The surface this binder covers on its target, an N-acetyltransferase from Kribbella, consists mainly of a helical stretch and the long loop that follows it. The binder is a helical miniprotein of 91 residues. All structures and binding effects described here are computed, and none has been checked by experiment.

Target sequence: MLIDPRPSDDPALTLLLDLALKELFTRYPDSPSTHWVDPATSFLVALDDGDGLGCIGLMPVHDGVGEIKRMFVHENHRGQGIARRLVASVEAVARHRGATSLRLATGTRQPEAVALYESLGYRAISPYGKYVHDPLARCYAKRLT

Starting binder sequence: GLEDVEVKGLSEDETDEALNRIAEELKKAKTVEELKEKLELVVDKLTVSQARNILLFLLHGGDPEIAYEAVAEVFGRKFPGFREYVERQRR

In silico complex, binder last:
């Protein structure tokens, strides 16, 4: 398994992002959100023999703060530590880009994501940006060394 | 209305709000012709990435039968390969 940057039109990334979005609609059927992701977001993809296993996005670092977007592991490949490796890889990228902290928003109906981030040293924070108005959003952050 | 919604040149949060407002208005359509009419008002304001998000929103939150036909026609004219993308979402 290899974790590499992939461009926005990469076929493996596109498939993973479609699956991630469909899962969000399933978990939050009454949400008015399209869950749009800013195209400035760069992505890492976990690959095995050309098959996309999972992805994680990083928004541009501003004032030392990076933001994780759209972390997703294909349903058939969960429970194998892929998400932990994706988060570790994006933390390294964020550090190289000058981030001193990373933040993210997940939701009340994604308890496995919450458990993962907490196990990796992320702590709950007050909602930020558009998430201030989303009662189902749960925001987390980690200081990078 | 939809004809007045701006999408381009906005911050991330403003773009998110605009797309969510567009998607909710599109979801109200009850016929293929009504959805086509609404899609025509916004198609030139969207990127292909935004169009994909809107399709998937309509398929899971709206009437999929209406969405497949109307989106394939209107977005298929604007975005190369979009008709094929719509067909890939069918089962």
């Amino acid at each position: 398994m290899l974790i590499d940057p992939r461009p926005s039109d990469d076929p493996a990334l596109t498939l993973l992002l479609d699956l991630a979005l469909k899962e969000l609609f399933t978990r939050y059927p009454d949400s008015p959100s399209t869950h749009w992701v800013d195209p400035a977001t760069s992505f890492l993809v976990a690959l095995d023999d050309g098959d996309g296993l999972g992805c994680i996005g990083l928004m541009p670092v501003h004032d030392g703060v990076g933001e994780i977007k759209r972390m997703f592991v294909h349903e058939n490949h969960r429970g194998q530590g892929i998400a932990r490796r994706l988060v570790a890889s994006v933390e390294a990228v964020a550090r190289h880009r000058g981030a001193t902290s990373l933040r993210l928003a997940t939701g009340t109906r994604q308890p496995e994501a919450v458990a993962l981030y907490e196990s990796l040293g992320y702590r709950a924070i007050s909602p930020y940006g558009k998430y201030v108005h989303d009662p189902l959003a749960r925001c987390y952050a980690k200081r990078l060394t | 209305g939809l004809e007045d919604v701006e999408v381009k040149g906005l911050s991330e949060d403003e773009t998110d709000e605009a797309l969510n407002r567009i998607a909710e208005e599109l979801k109200k359509a009850k016929t293929v012709e009504e959805l086509k009419e609404k899609l025509e008002l916004v198609v030139d304001k969207l990127t292909v990435s935004q169009a994909r998000n809107i399709l998937l929103f309509l398929l899971h939150g709206g009437d999929p039968e209406i969405a497949y036909e109307a989106v394939a026609e209107v977005f298929g004219r604007k975005f190369p390969g979009f008709r094929e993308y719509v067909e890939r979402q069918r089962r």

Each mutant is made from the working design, the best so far, and compared with it. Substitutions always refer to the binder.

What happens when N20A/Y85L changes the binder's first and fifth helices together?

Prediction: The pair is expected to hurt badly, and the starting design stays. Binder Asn20 hydrogen-bonds to target Thr34, and binder Tyr85 to target Asp18. Neither new side chain can make such bonds, but the mutant has no reliable modeled placement, so the loss cannot be traced to either site.

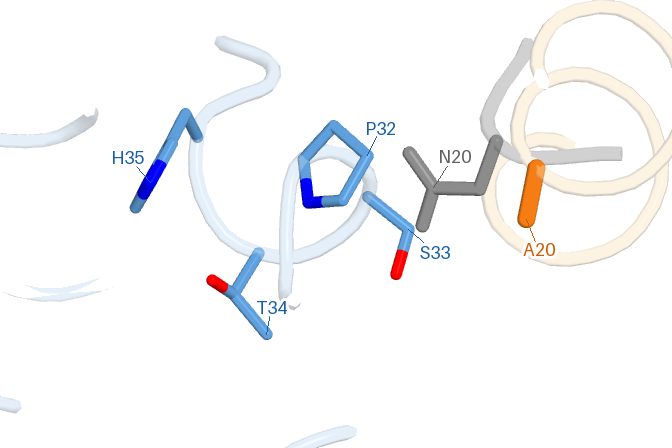
N20A is shown near target Pro32 to His35, with the old side chain gray, the new one orange and target residues blue. Throughout, dashed lines are the polar contacts of just the one model drawn; only those that persist from model to model count as bonds in the text.

How does Q89H, in the fifth helix, affect binding?

Prediction: It should help, and His89 enters the working design. The glutamine hydrogen-bonds to target Lys22, whereas the histidine lies against target Asp18 and hydrogen-bonds to it. A compact polar ring may suit this charged part of the target helix.

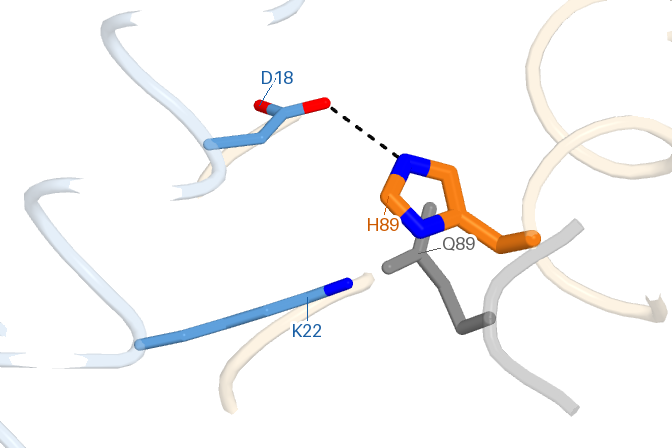
Q89H is shown with target Asp18 and Lys22.

What does Y85F do in the same helix?

Prediction: This substitution is predicted to be very harmful and is dropped. Phenylalanine still touches target Asp18, but loses the tyrosine's hydrogen bond to it and its contact with target Thr14. The side chains differ only by a hydroxyl, which suggests that the acid needs a polar partner here.

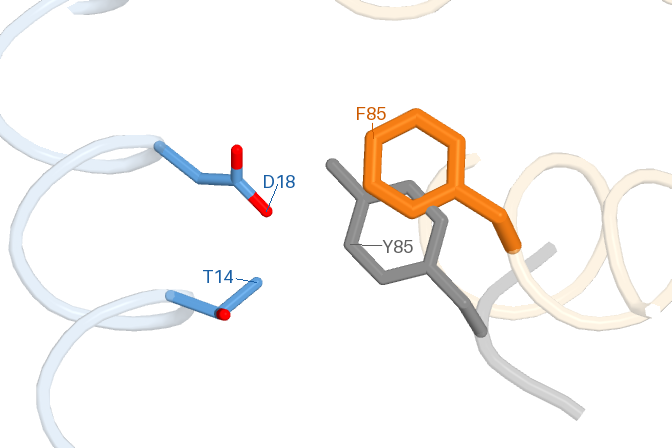
Y85F is shown with target Thr14 and Asp18.

What follows from G61F, in the third helix?

Prediction: Phe61 is expected to help and is kept. Glycine makes no lasting contact, while the new ring reaches target Phe25, Pro29 and Pro32. Covering these nonpolar side chains probably accounts for the gain.

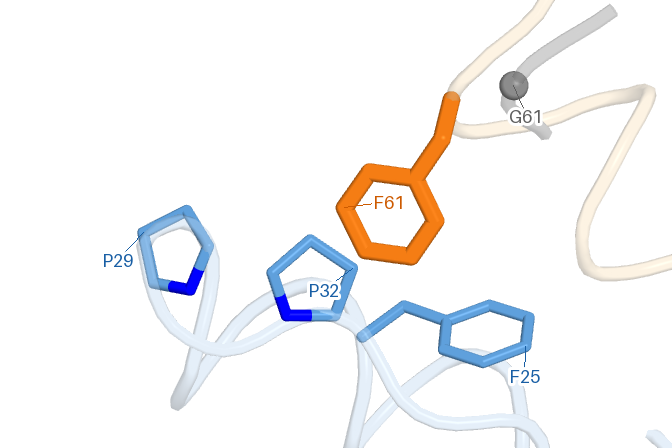
G61F is shown with target Phe25, Pro29 and Pro32.

How does the double mutant N20D/F61L fare?

Prediction: It is expected to hurt a great deal and is set aside. Binder Asp20 keeps the asparagine's hydrogen bonds to target Thr34 but not the one to Ser33. Binder Leu61 touches target Phe25 and Pro29 but misses Pro32. This mutant alone cannot show which change matters more.

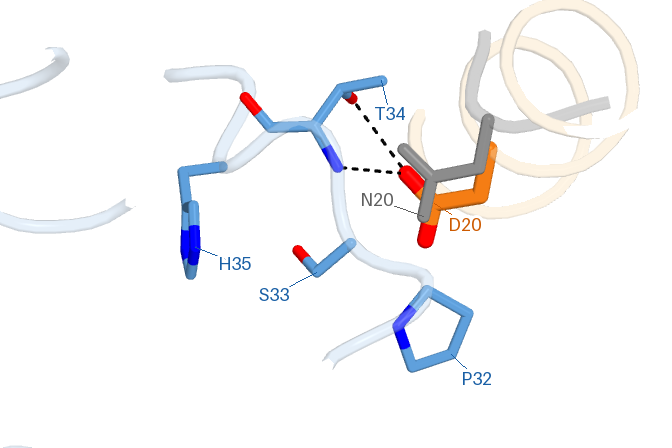
N20D is shown with target Pro32 to His35.

What is the effect of Q50I/F57S, both in the third helix?

Prediction: The combination is predicted to be harmful, so neither is kept. Binder Gln50 rests against target Trp36, a contact isoleucine does not maintain. Binder Phe57 spans target Phe25, Pro32, Ser33 and Thr34, whereas serine reaches only Phe25. Either loss could weaken the hold on the loop.

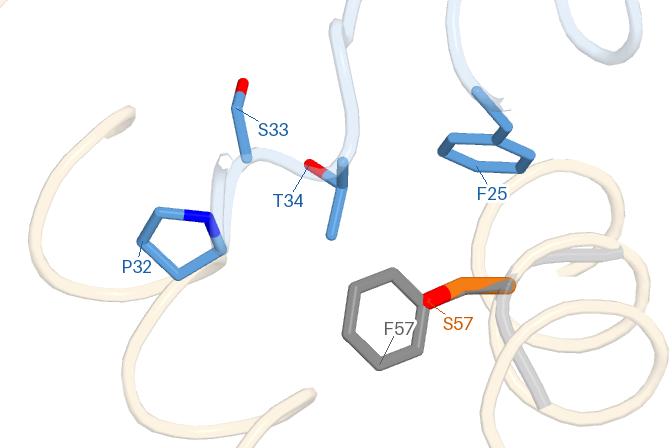
F57S is shown with target Phe25, Pro32, Ser33 and Thr34.

What about D16T/N20D, a turn apart in the first helix?

Prediction: Together they are expected to help, and both join the working design. Binder position 16 trades a salt bridge with target Lys130 for a hydrogen bond to the backbone of target Trp36. Binder Asp20 retains the asparagine's bonds to target Ser33 and Thr34. The credit belongs to the pair, though the result shows that aspartate can be accommodated at position 20.

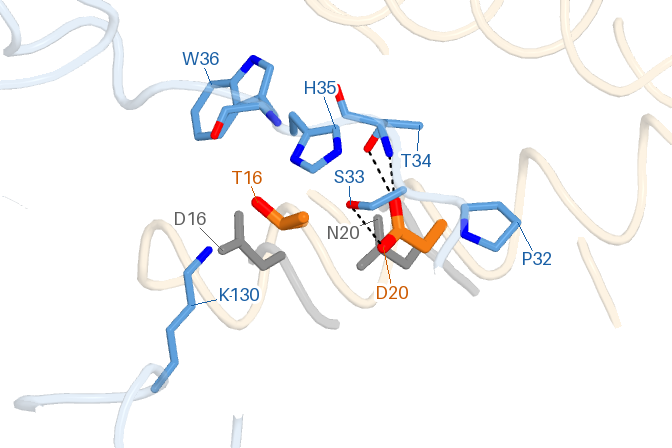
D16T/N20D is shown with target Pro32 to Trp36 and Lys130.

How does the fifth helix respond to Y85F/H89R?

Prediction: This mutant is predicted to be harmful and goes no further. Binder position 85 again loses its hydrogen bond to target Asp18. Binder His89, which in the working design bonds to both Asp18 and Lys22 of the target, gives way to a positive charge near that lysine. Repulsion is plausible, but Y85F hurts by itself, so the arginine's share is unclear.

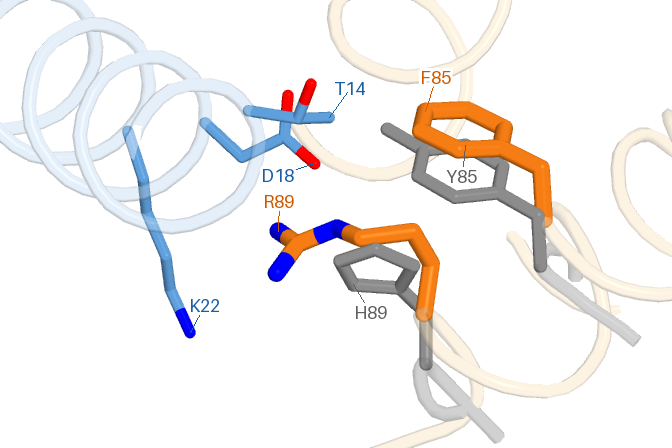
Y85F/H89R is shown with target Thr14, Asp18 and Lys22.

What comes of K8E/F57Y, in a binder loop and the third helix?

Prediction: The pair is predicted to be harmless but offers no clear gain, so the working design stands. Neither residue at binder position 8 stays in contact with the target. Binder Tyr57 preserves the phenylalanine's contacts with target Pro32, Ser33 and Thr34 and also touches Phe25, so either ring appears to fit here.

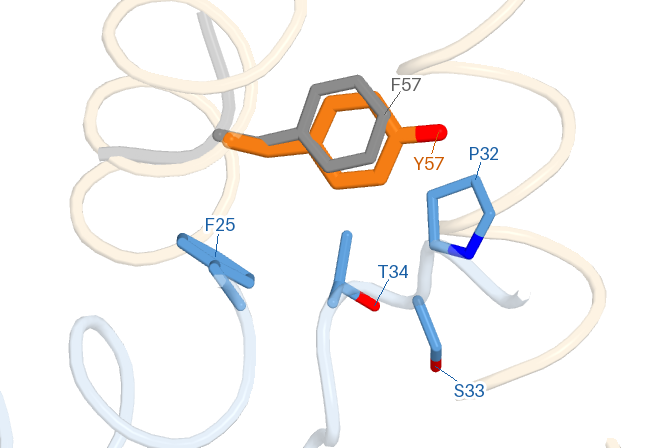
F57Y is shown with target Phe25, Pro32, Ser33 and Thr34.

What does L19V do in the first helix?

Prediction: Valine is expected to hurt, and leucine stays. Binder Leu19 touches target Thr34 and Trp36, while valine meets only Thr34. The shorter side chain probably leaves part of the tryptophan uncovered.

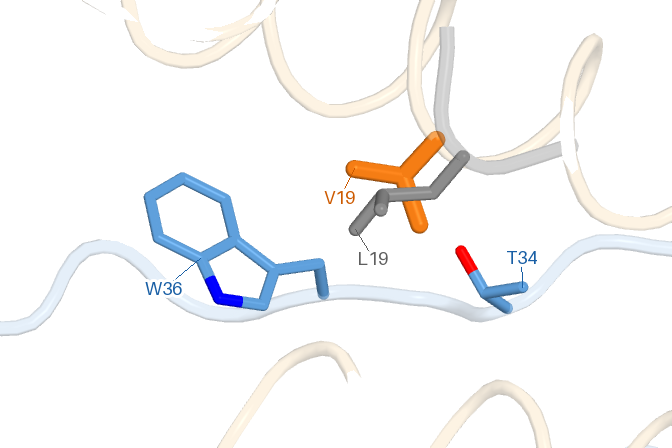
L19V is shown with target Thr34 and Trp36.

And T15D, one turn earlier?

Prediction: It is predicted to be harmful and is not adopted. Both side chains touch target Trp36, so that contact does not explain the difference. A carboxylate may be a poorer neighbor for the ring than the partly nonpolar threonine. Elsewhere, binder Asp13 loses its salt bridge to target Lys130.

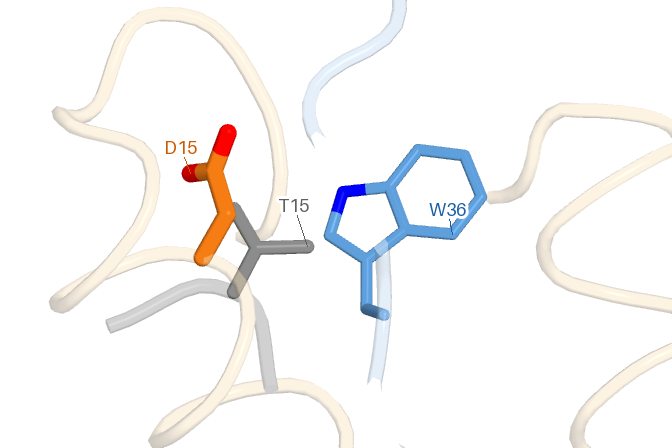
T15D is shown with target Trp36.

How does L56R, in the third helix, change binding?

Prediction: Arginine is expected to hurt severely, so Leu56 remains. Like leucine, it contacts target Asp18, Leu21 and Phe25, and it adds a salt bridge and a backbone hydrogen bond to Asp18. These gains apparently fail to offset placing a long, charged side chain in a largely nonpolar site.

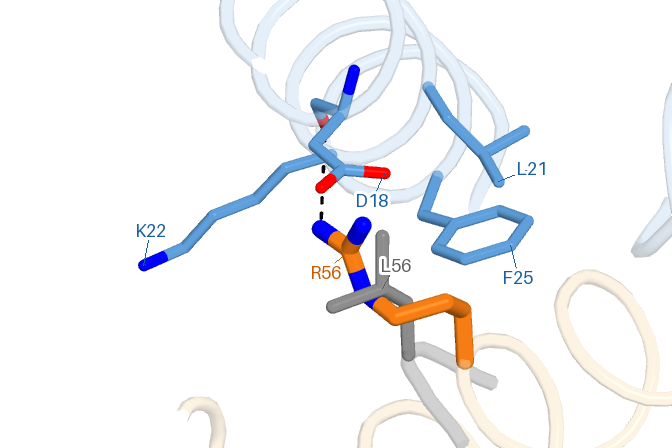
L56R is shown with target Asp18, Leu21, Lys22 and Phe25.

What results from D20E, in the first helix?

Prediction: The substitution is predicted to be highly harmful and is rejected. Glutamate still bonds to target Ser33, but loses the aspartate's hydrogen bonds to the side chain and backbone of target Thr34. With the charge unchanged, the extra length is the likely problem.

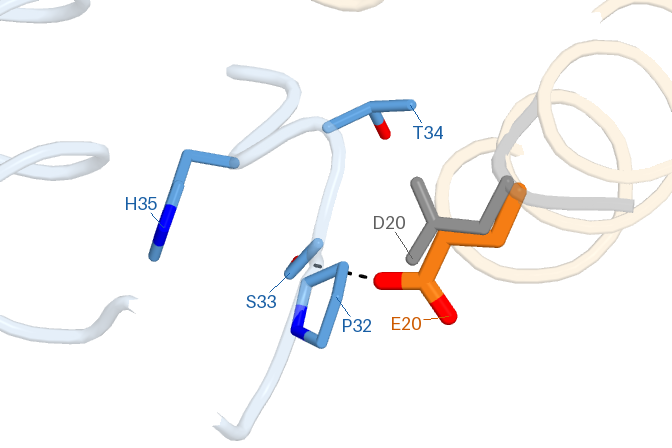
D20E is shown with target Pro32 to His35.

How does F61L fare on its own?

Prediction: It is expected to hurt, and Phe61 is retained. Leucine touches target Phe25 and Pro32, as the phenylalanine does in the current working design, and also reaches Pro29. The loss is therefore not obvious from its neighbors, although a flat aromatic ring may fit them more closely.

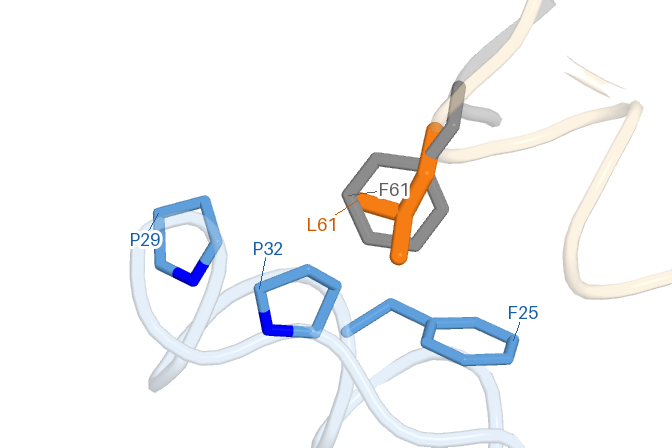
F61L is shown with target Phe25, Pro29 and Pro32.

What happens with A23E/F57Y, in the first and third helices?

Prediction: This pair is predicted to do great harm and is discarded. Binder Ala23 only grazes target Thr34, whereas glutamate presses against it. Binder Tyr57 now touches just target Phe25, giving up Pro32, Ser33 and Thr34. Because tyrosine is tolerated alongside K8E, crowding by the glutamate is a reasonable suspect, though A23E is not tried alone.

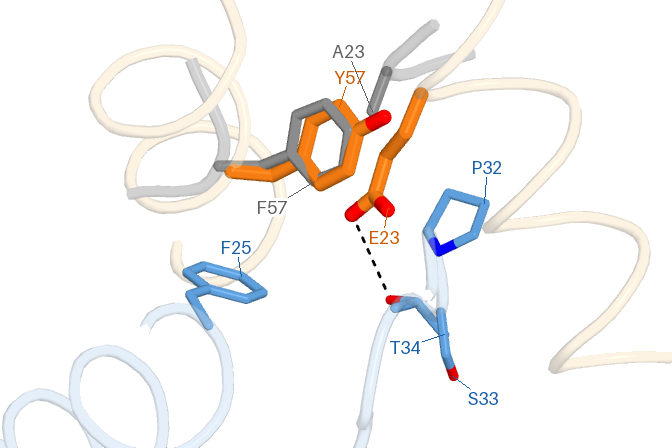
F57Y, from the A23E/F57Y mutant, is shown with target Phe25, Pro32, Ser33 and Thr34.

What is the effect of T16E, in the first helix?

Prediction: Glutamate is predicted to be harmless, with no clear advantage, so Thr16 stays. It keeps the hydrogen bond to the backbone of target Trp36, touches target His35 and Trp36, and forms a salt bridge with target Lys130. The shared backbone bond may matter more than the additions.

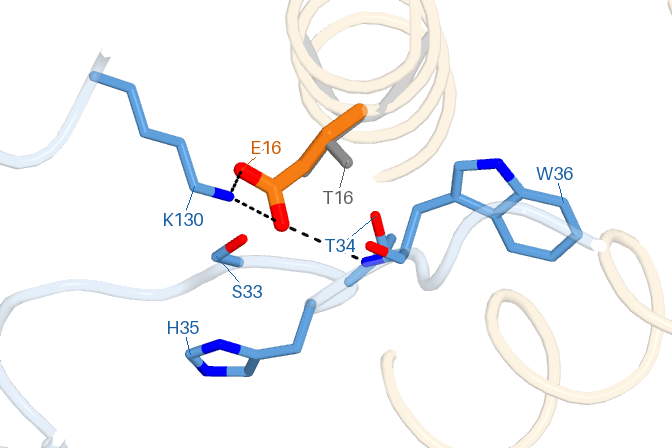
T16E is shown with target Ser33 to Trp36 and Lys130.

The best design overall carries D16T/N20D/G61F/Q89H and is predicted to bind far better than the starting design.

Final binder sequence: GLEDVEVKGLSEDETTEALDRIAEELKKAKTVEELKEKLELVVDKLTVSQARNILLFLLHFGDPEIAYEAVAEVFGRKFPGFREYVERHRR

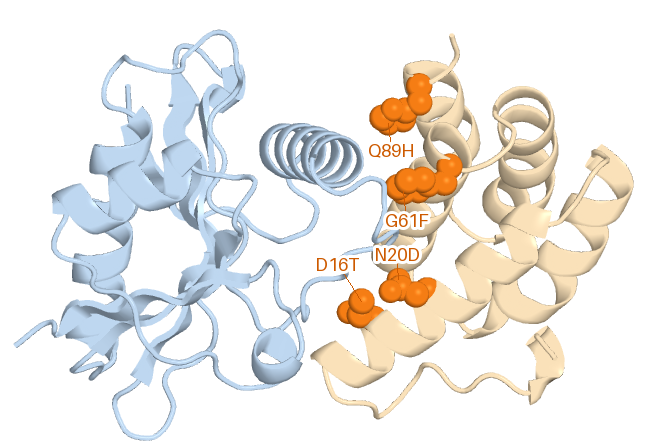
The final complex is shown with the target pale blue, the binder pale orange and the side chains that differ from the start as orange spheres.

Along the target's loop, the predictions favor a short polar side chain at binder position 20, such as aspartate paired with Thr16, bonding to target Ser33 and Thr34. Binder position 16 accepts threonine or glutamate, each bonding to the backbone of target Trp36, while binder Leu19 and Thr15 flank that tryptophan. The target's nonpolar patch of Leu21, Phe25 and Pro32 is best served by binder Leu56, Phe61 and probably an aromatic ring at 57. Target Asp18 favors hydrogen bonds from binder Tyr85 and His89.

The same predictions argue against removing the binder's hydroxyl at 85, lengthening the acid at 20, shortening the side chain at 19, replacing the ring at 61 with leucine, or placing aspartate at 15 or arginine at 56. More tentatively, they favor keeping position 23 small.